Biochemist: The target is a PD(D/E)XK endonuclease domain-containing protein from Rhodobacterales.

Target sequence: MQQLFLPNMVMPSRPMEIRDAREALAMYPKMSTPDLCRYAKYLGSAAELLVDSIFMRLGERVYPMPEHERHDRVLILPDDTPVRVQVKTRHSVNANGDYVFNLRQRSERGSTGRGPYAATDFDILAMAILAEGVVRFTADWHSRHVVHVSEITHLRRNPRASLDAALARLGHTDAIPGGWDHDLDLAA

Starting nanobody, numbered sequentially along the chain: QVQLQESGGGLVQPGGSLRLSCAASGSVGGILSMGWYRQAPGKQREQVATIFDDGLAFYADSVKGRFTISRDNAKNTVYLQMNSLKPEDTAVYYCNARALTRGGRAERSWGQGTQVTVSS

Here is the predicted structure of the unmutated complex.
Amino acid sequence: MQQLFLPNMVMPSRPMEIRDAREALAMYPKMSTPDLCRYAKYLGSAAELLVDSIFMRLGERVYPMPEHERHDRVLILPDDTPVRVQVKTRHSVNANGDYVFNLRQRSERGSTGRGPYAATDFDILAMAILAEGVVRFTADWHSRHVVHVSEITHLRRNPRASLDAALARLGHTDAIPGGWDHDLDLAA
Amino acid sequence: QVQLQESGGGLVQPGGSLRLSCAASGSVGGILSMGWYRQAPGKQREQVATIFDDGLAFYADSVKGRFTISRDNAKNTVYLQMNSLKPEDTAVYYCNARALTRGGRAERSWGQGTQVTVSS
């Protein structure tokens, strides 16, 4: 198949806007800051498609969330357990060679606060580095995450590792031939 | 640590309805999701319905349109309204909760299970 998808048609519709988008996006990842902001929704959609591509190459079932912004995903495990996935993307490194992902903090709910990770709208963060075509997955809900350029080769060669670690942190094992191990391995 | 108490199982005719309840107690402040899984004899346990702390609900394809999960956050209780029950819904239904612990890990807790039997 030559062209399979145009699933996120956030592209400009007017001829002049299409020409401007083509010129700016041809410079990716070395786009000006104003152009990165102007085309942020397009680039975000591209990062979501990168994440989808990686899930599919790993044999995972992933679906977009129709009631949320289009960059939200749900991963469905073999036992049909849903895992909410949020995609964040970064385009360039800082002076230290770091891609820095900052999560928006939500306000604490009254006196019934839910701990340091309460009110996250997702279970797994997919940190997409679109320019390199790689993703690191995490279930660590710190407000700041860093992917150093030295990680890129490993992320490209083994995208499964960070996904499995994130699933394990959430209490999901990726190898469940008997489902939830039928409580045998949960000997408390 | 979260403890879960299920109720509402029983015997029902095909086409009938049941409502399961699961009350959570203990360290309930960090609950991220609650849900129902089921296991029929000779089959693996499978997810039936899950509701997250923001109210988002997911259903197994086999129960969509027939089952409804809901949550009463004040009581830390989830309900599973099961309508149009079929013999293939016969299983032990387990309540599950996933809750944060120190260090940002989630821990899963399971109820003891409640039998649902759909037969004429």

Structural biologist: All the structures and effects here are predicted by a model, with no experimental test behind them.

Biochemist: What does F58K do in the binder's CDR2?

Structural biologist: Computed binding goes down sharply. F58 rests against the target's M65, V74 and P82, and with lysine there the model finds no reliable placement for the binder. A charged, flexible chain is probably a poor substitute for an aromatic ring on this nonpolar patch.

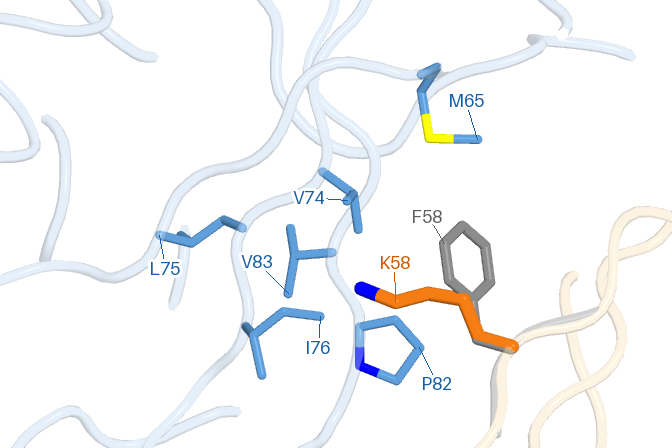
F58K laid onto the parent's pose near target M65, V74 and P82, with the old side chain gray, the new one orange and target residues blue. Each close-up shows one of several predicted models, with close polar atoms joined by dashes; some don't hold up in repeat predictions, and the text doesn't count them.

Biochemist: And L100I, in CDR3?

Structural biologist: The calculation shows no real change, so the parent sequence stays. Isoleucine lies against the target's W141 just as leucine does, suggesting that either branching pattern serves this hydrophobic contact.

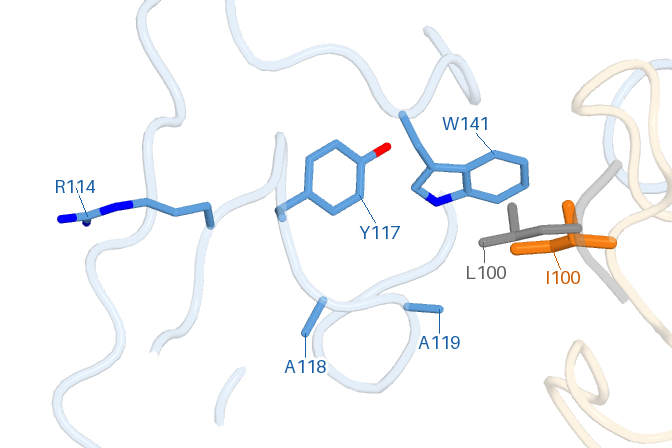
L100I beside target A119 and W141.

Biochemist: What about R98Y with R108P, both in CDR3?

Structural biologist: That is a large predicted loss. In the parent, binder R98 forms a salt bridge with target D123, while binder R108 touches target G171 and hydrogen-bonds to H172. The variant has no dependable pose. Tyrosine removes the bridging charge and proline constrains the backbone, so either could be responsible.

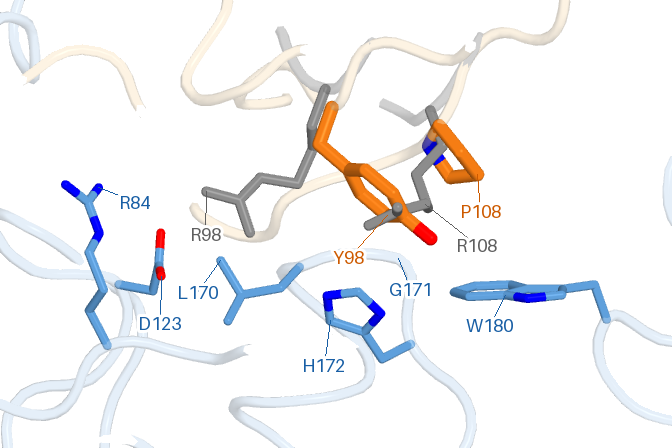
R98Y and R108P laid onto the parent's pose near target D123, G171 and H172.

Biochemist: How does F52W fare in CDR2?

Structural biologist: It is strongly disfavored by the calculation. Tryptophan still meets the target's P82 and R84, but the binder moves, and its framework residues Y37 and Q47 lose their hydrogen bonds to target T81 and D79. I infer that the larger ring fits only by disturbing neighboring contacts.

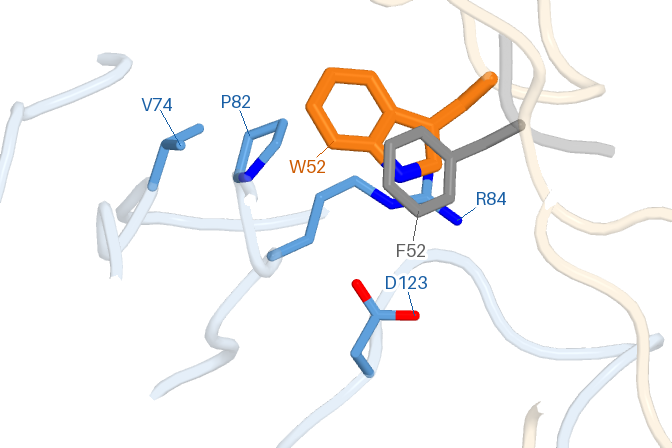
F52W beside target P82 and R84.

Biochemist: Suppose we combine D53Y in CDR2 with A106L in CDR3.

Structural biologist: Computed binding falls steeply. Binder D53 only grazes target R84, A119 and T120, while binder A106 touches target L170 and shares a backbone hydrogen bond with R169. Both replacements add bulk, which may explain why no convincing complex emerges, but their effects cannot be separated.

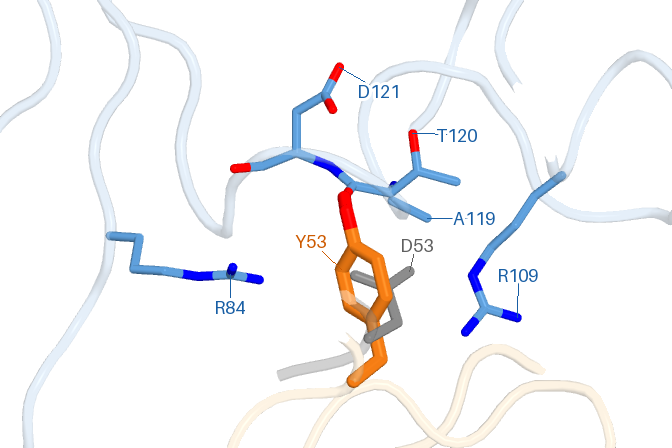
D53Y near target R84, A119 and T120.

Biochemist: What happens with F52Y?

Structural biologist: It is computed to be highly unfavorable. Tyrosine hydrogen-bonds to the target's D123 and P82 backbone, but its packing against P82 goes, the binder repositions, and binder G103 loses its bond to target R169. Together with tryptophan, this suggests a site suited to phenylalanine's size and lack of polarity. New hydrogen bonds need not pay for a disturbed fit.

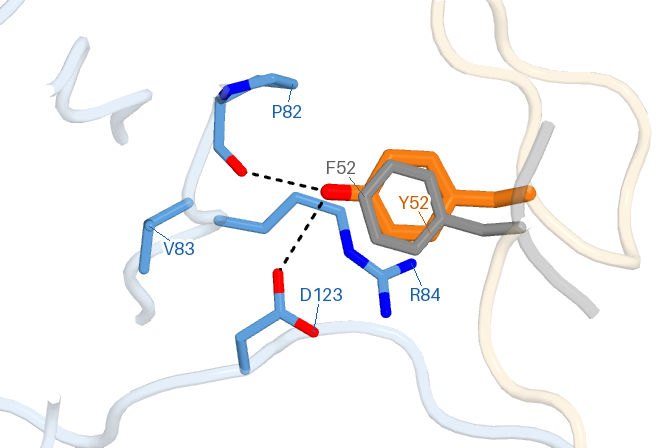
F52Y with target P82, R84 and D123.

Biochemist: And L32R in CDR1 together with D53S?

Structural biologist: This is a predicted gain, and the variant becomes the parent sequence. Leucine only brushes target W141, whereas arginine hydrogen-bonds to the backbone of target F122. Serine gains a hydrogen bond to target D121. The binder settles differently, with its G104 trading a bond to target R169 for a backbone pairing with W141. Adding positive charge and removing negative charge plausibly suits the target's acidic D121 and D123, though neither substitution can take the credit alone.

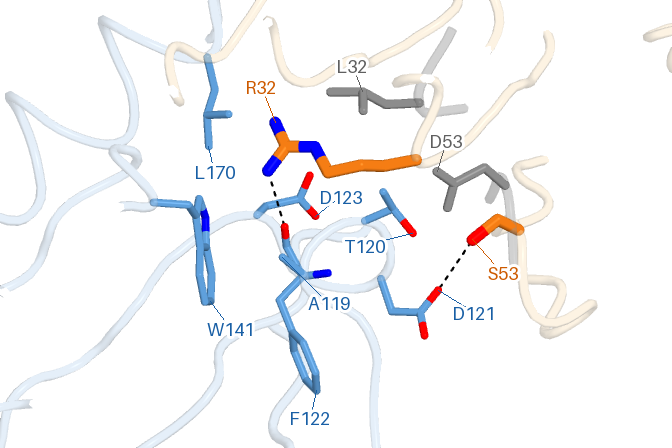
L32R and D53S near target D121, F122, D123 and W141.

Biochemist: From that parent, what does R32L with F58L do?

Structural biologist: The calculation disfavors it heavily. Back as leucine, binder residue 32 loses the bond to target F122 and has no lasting partner. Binder L58 keeps target P82 but no longer reaches M65 or V74. The binder also moves, and its S53 lets go of target D121. Both sites lose contacts, so both may contribute.

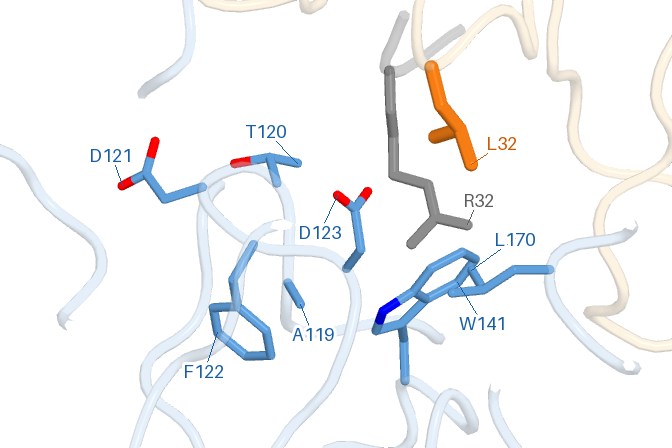
R32L near target D121, F122 and D123.

Biochemist: How about L56P in CDR2 with L100F?

Structural biologist: Computed binding goes down. Proline keeps the contact with target M65, and phenylalanine extends beyond target W141 to D123 and L170. Yet the binder shifts, losing the bonds from its S53 to target D121 and its G104 to target W141. A stiffer CDR2 or a bulkier CDR3 could be the cause.

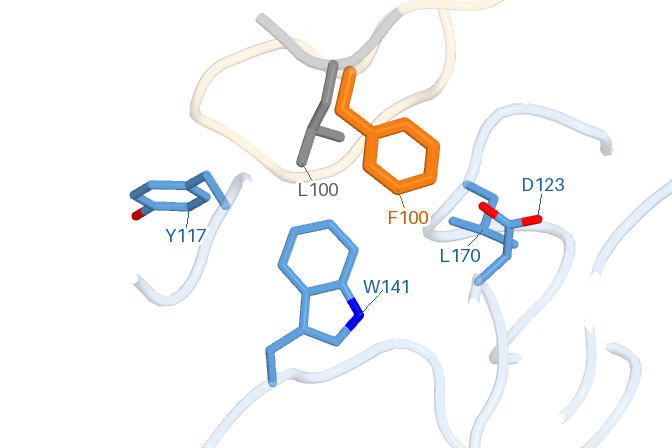
L100F near target D123, W141 and L170, with the old binder laid onto the new pose.

Biochemist: What of G29W in CDR1 and R102F in CDR3?

Structural biologist: The pair is computed to be about neutral and is not carried forward. Neither original residue holds a steady target contact. Phenylalanine still has none, while tryptophan reaches target G115, P116, A119 and W141. In the adjusted pose, binder R32 gains backbone partners but binder S53 loses target D121, so the changes may cancel.

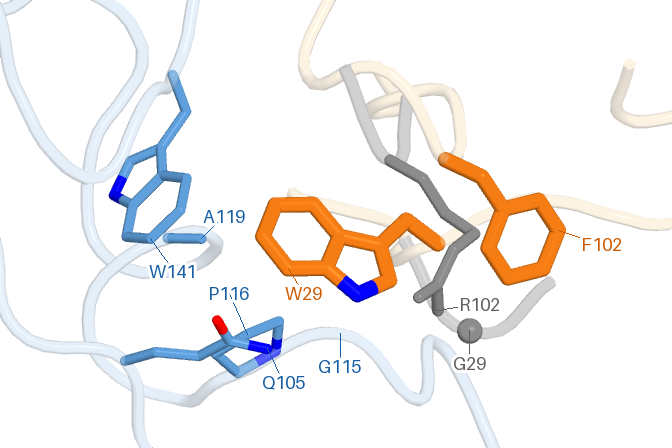
G29W and R102F, with target G115, P116, A119 and W141 drawn and the old binder laid onto the new pose.

Biochemist: And R32Y with S53T?

Structural biologist: Computed binding holds level, and the parent stays. Tyrosine replaces the bond to the target's F122 backbone with packing and a hydrogen bond at D123. Threonine keeps serine's bond to target D121. At least in this pairing, position 32 seems to manage without a charge when it can still donate a hydrogen bond.

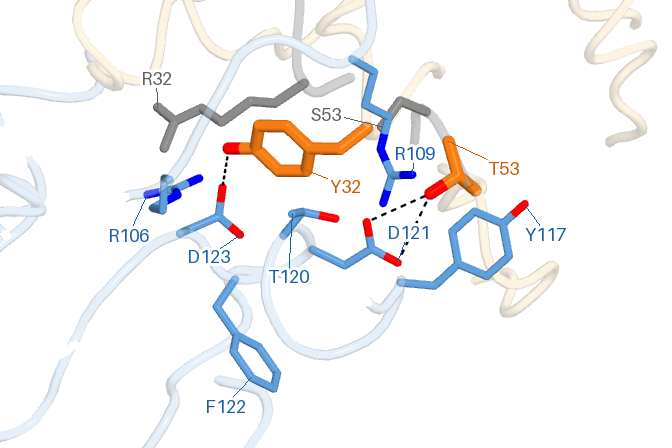
R32Y and S53T near target D121, F122 and D123.

Biochemist: What does R108A do?

Structural biologist: It is favored by the calculation and joins R32 and S53 in the parent sequence. Arginine touches target L170 and hydrogen-bonds to G171 and H172, whereas alanine keeps only L170. Meanwhile binder R98 gains contact with target L170, and binder R32 bonds to the target's D123 backbone. Trimming the long side chain may let these other arginines settle better. Its own hydrogen bonds appear dispensable.

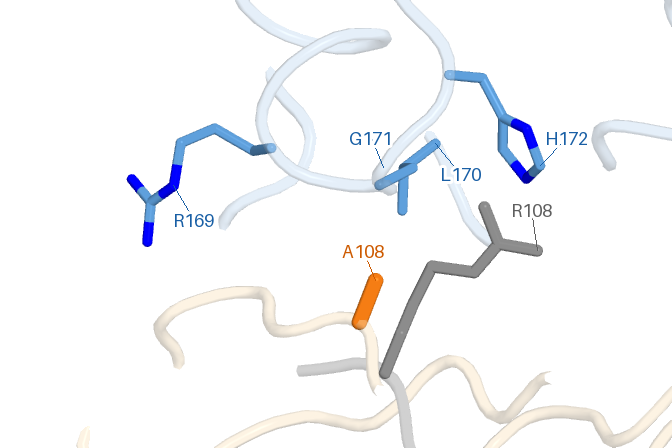
R108A beside target L170, G171 and H172.

Biochemist: What about F58Y with G104V in CDR3?

Structural biologist: The predicted loss is large. Tyrosine retains target M65, V74 and P82 and adds a hydrogen bond to H71. Valine, however, gives up glycine's backbone pairing with target W141 and bonds to R169 instead, and the binder is displaced. The loop may need glycine's flexibility, though the tyrosine could also contribute.

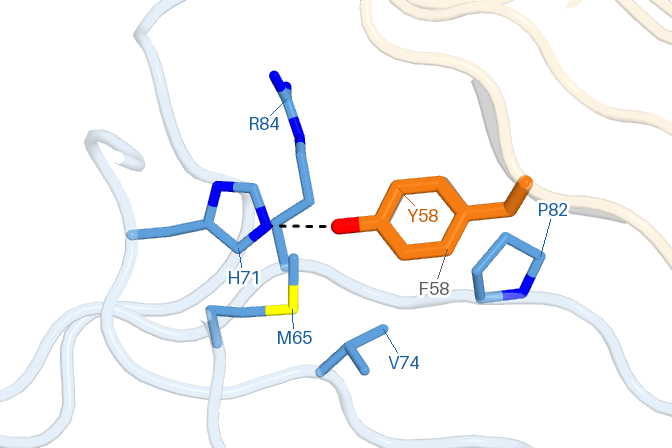
F58Y near target M65, H71, V74 and P82, with the old binder laid onto the new pose.

Biochemist: And D54I in CDR2 with G104R?

Structural biologist: Those are computed to be very unfavorable. Isoleucine cannot make binder D54's salt bridge to target R84, and arginine replaces the glycine paired with target W141. The model cannot place this variant with confidence. Both variants that replace G104 fare badly, but each carries another substitution, so its role remains an inference.

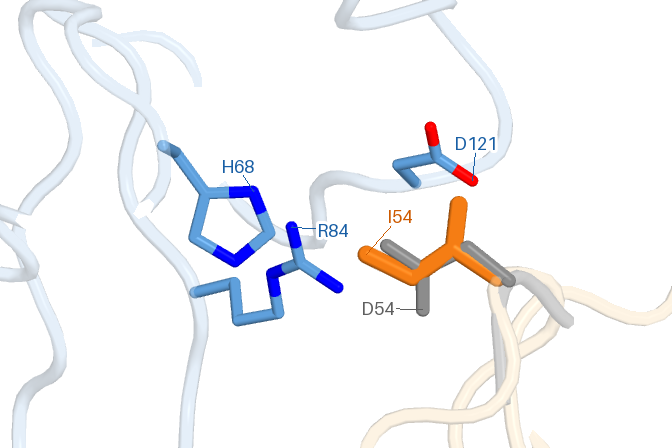
D54I laid onto the parent's pose near target R84 and D121.

Biochemist: What if CDR3 takes R105E?

Structural biologist: There is no appreciable predicted gain or loss, and it is not kept. Binder R105 lies against target R169 despite their like charges. Glutamate removes that repulsion but makes only glancing contact with target D140, H142 and R169, so the charge reversal seems to buy little.

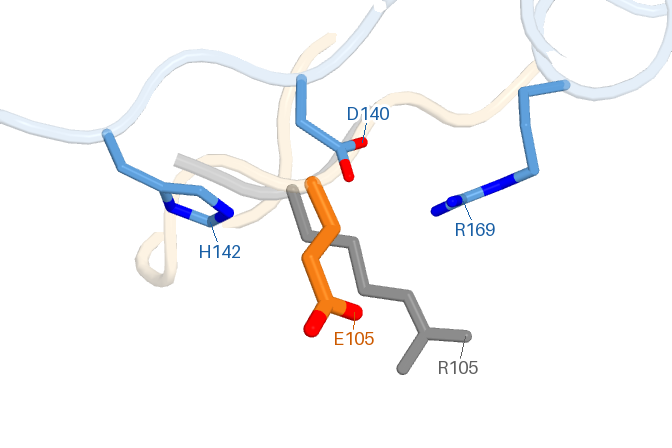
R105E near target D140, H142 and R169.

Biochemist: How does R32M with R105D compare?

Structural biologist: It is disfavored by the calculation. Methionine keeps target T120 but loses arginine's hydrogen bonds to the F122 and D123 backbone. Aspartate forms a salt bridge with target R169, although it also sits near the negative D140. Since glutamate is tolerated at 105, I suspect the methionine, but this variant does not isolate it.

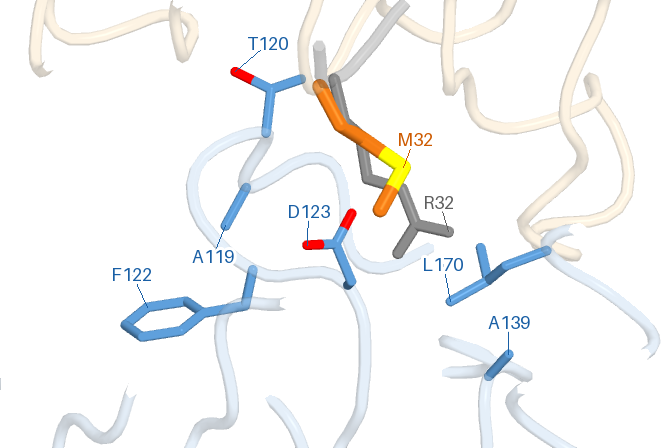
R32M near target T120, F122 and D123.

Biochemist: And G29F?

Structural biologist: Computed binding is essentially unchanged, so the parent stands. Phenylalanine reaches target A119, which glycine does not, but binder S53 and D54 lose contact with target D121, and binder L56 with target M65. As with tryptophan here, added contact in CDR1 seems offset in CDR2.

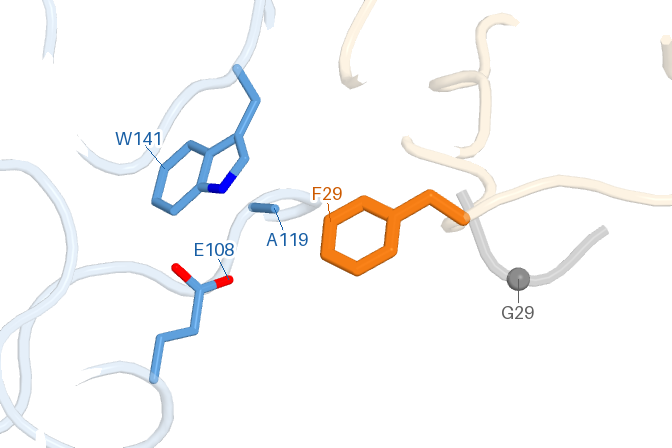
G29F near target A119 and W141, with the old binder laid onto the new pose.

Biochemist: Which design comes out best overall?

Structural biologist: The one carrying L32R, D53S and R108A. It is a predicted gain over the start, and its interface is modelled with confidence.

Final sequence: QVQLQESGGGLVQPGGSLRLSCAASGSVGGIRSMGWYRQAPGKQREQVATIFSDGLAFYADSVKGRFTISRDNAKNTVYLQMNSLKPEDTAVYYCNARALTRGGRAEASWGQGTQVTVSS

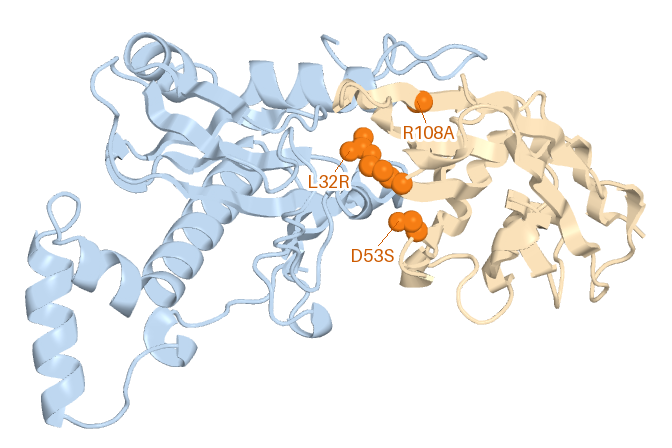
The final complex, with the target pale blue, the binder pale orange and side chains that differ from the start as orange spheres.

Biochemist: So what does this target want from a binder?

Structural biologist: The predictions favor phenylalanine at binder 52, against target P82 and R84, and at 58, against M65, V74 and P82. Beside them, framework Y37 and Q47 hold the target's D79 to P82 stretch. They also favor keeping binder D54 and R98, which form salt bridges with target R84 and D123, though neither is varied alone.

Along target T120 to D123, the preferred pairing is a long hydrogen-bond donor at binder 32, arginine or tyrosine, with a small hydroxyl residue at 53. In CDR3, the calculation supports leucine or isoleucine at 100, probably glycine at 104 for the backbone pairing with target W141, and alanine over arginine at 108, beside target L170.

The clearest things to avoid are a larger or more polar ring at 52 and lysine at 58. Aromatic rings at 29 and charge reversal at 105 bring no predicted benefit, and extra contacts seem of little use when they pull the rest of the binder out of place.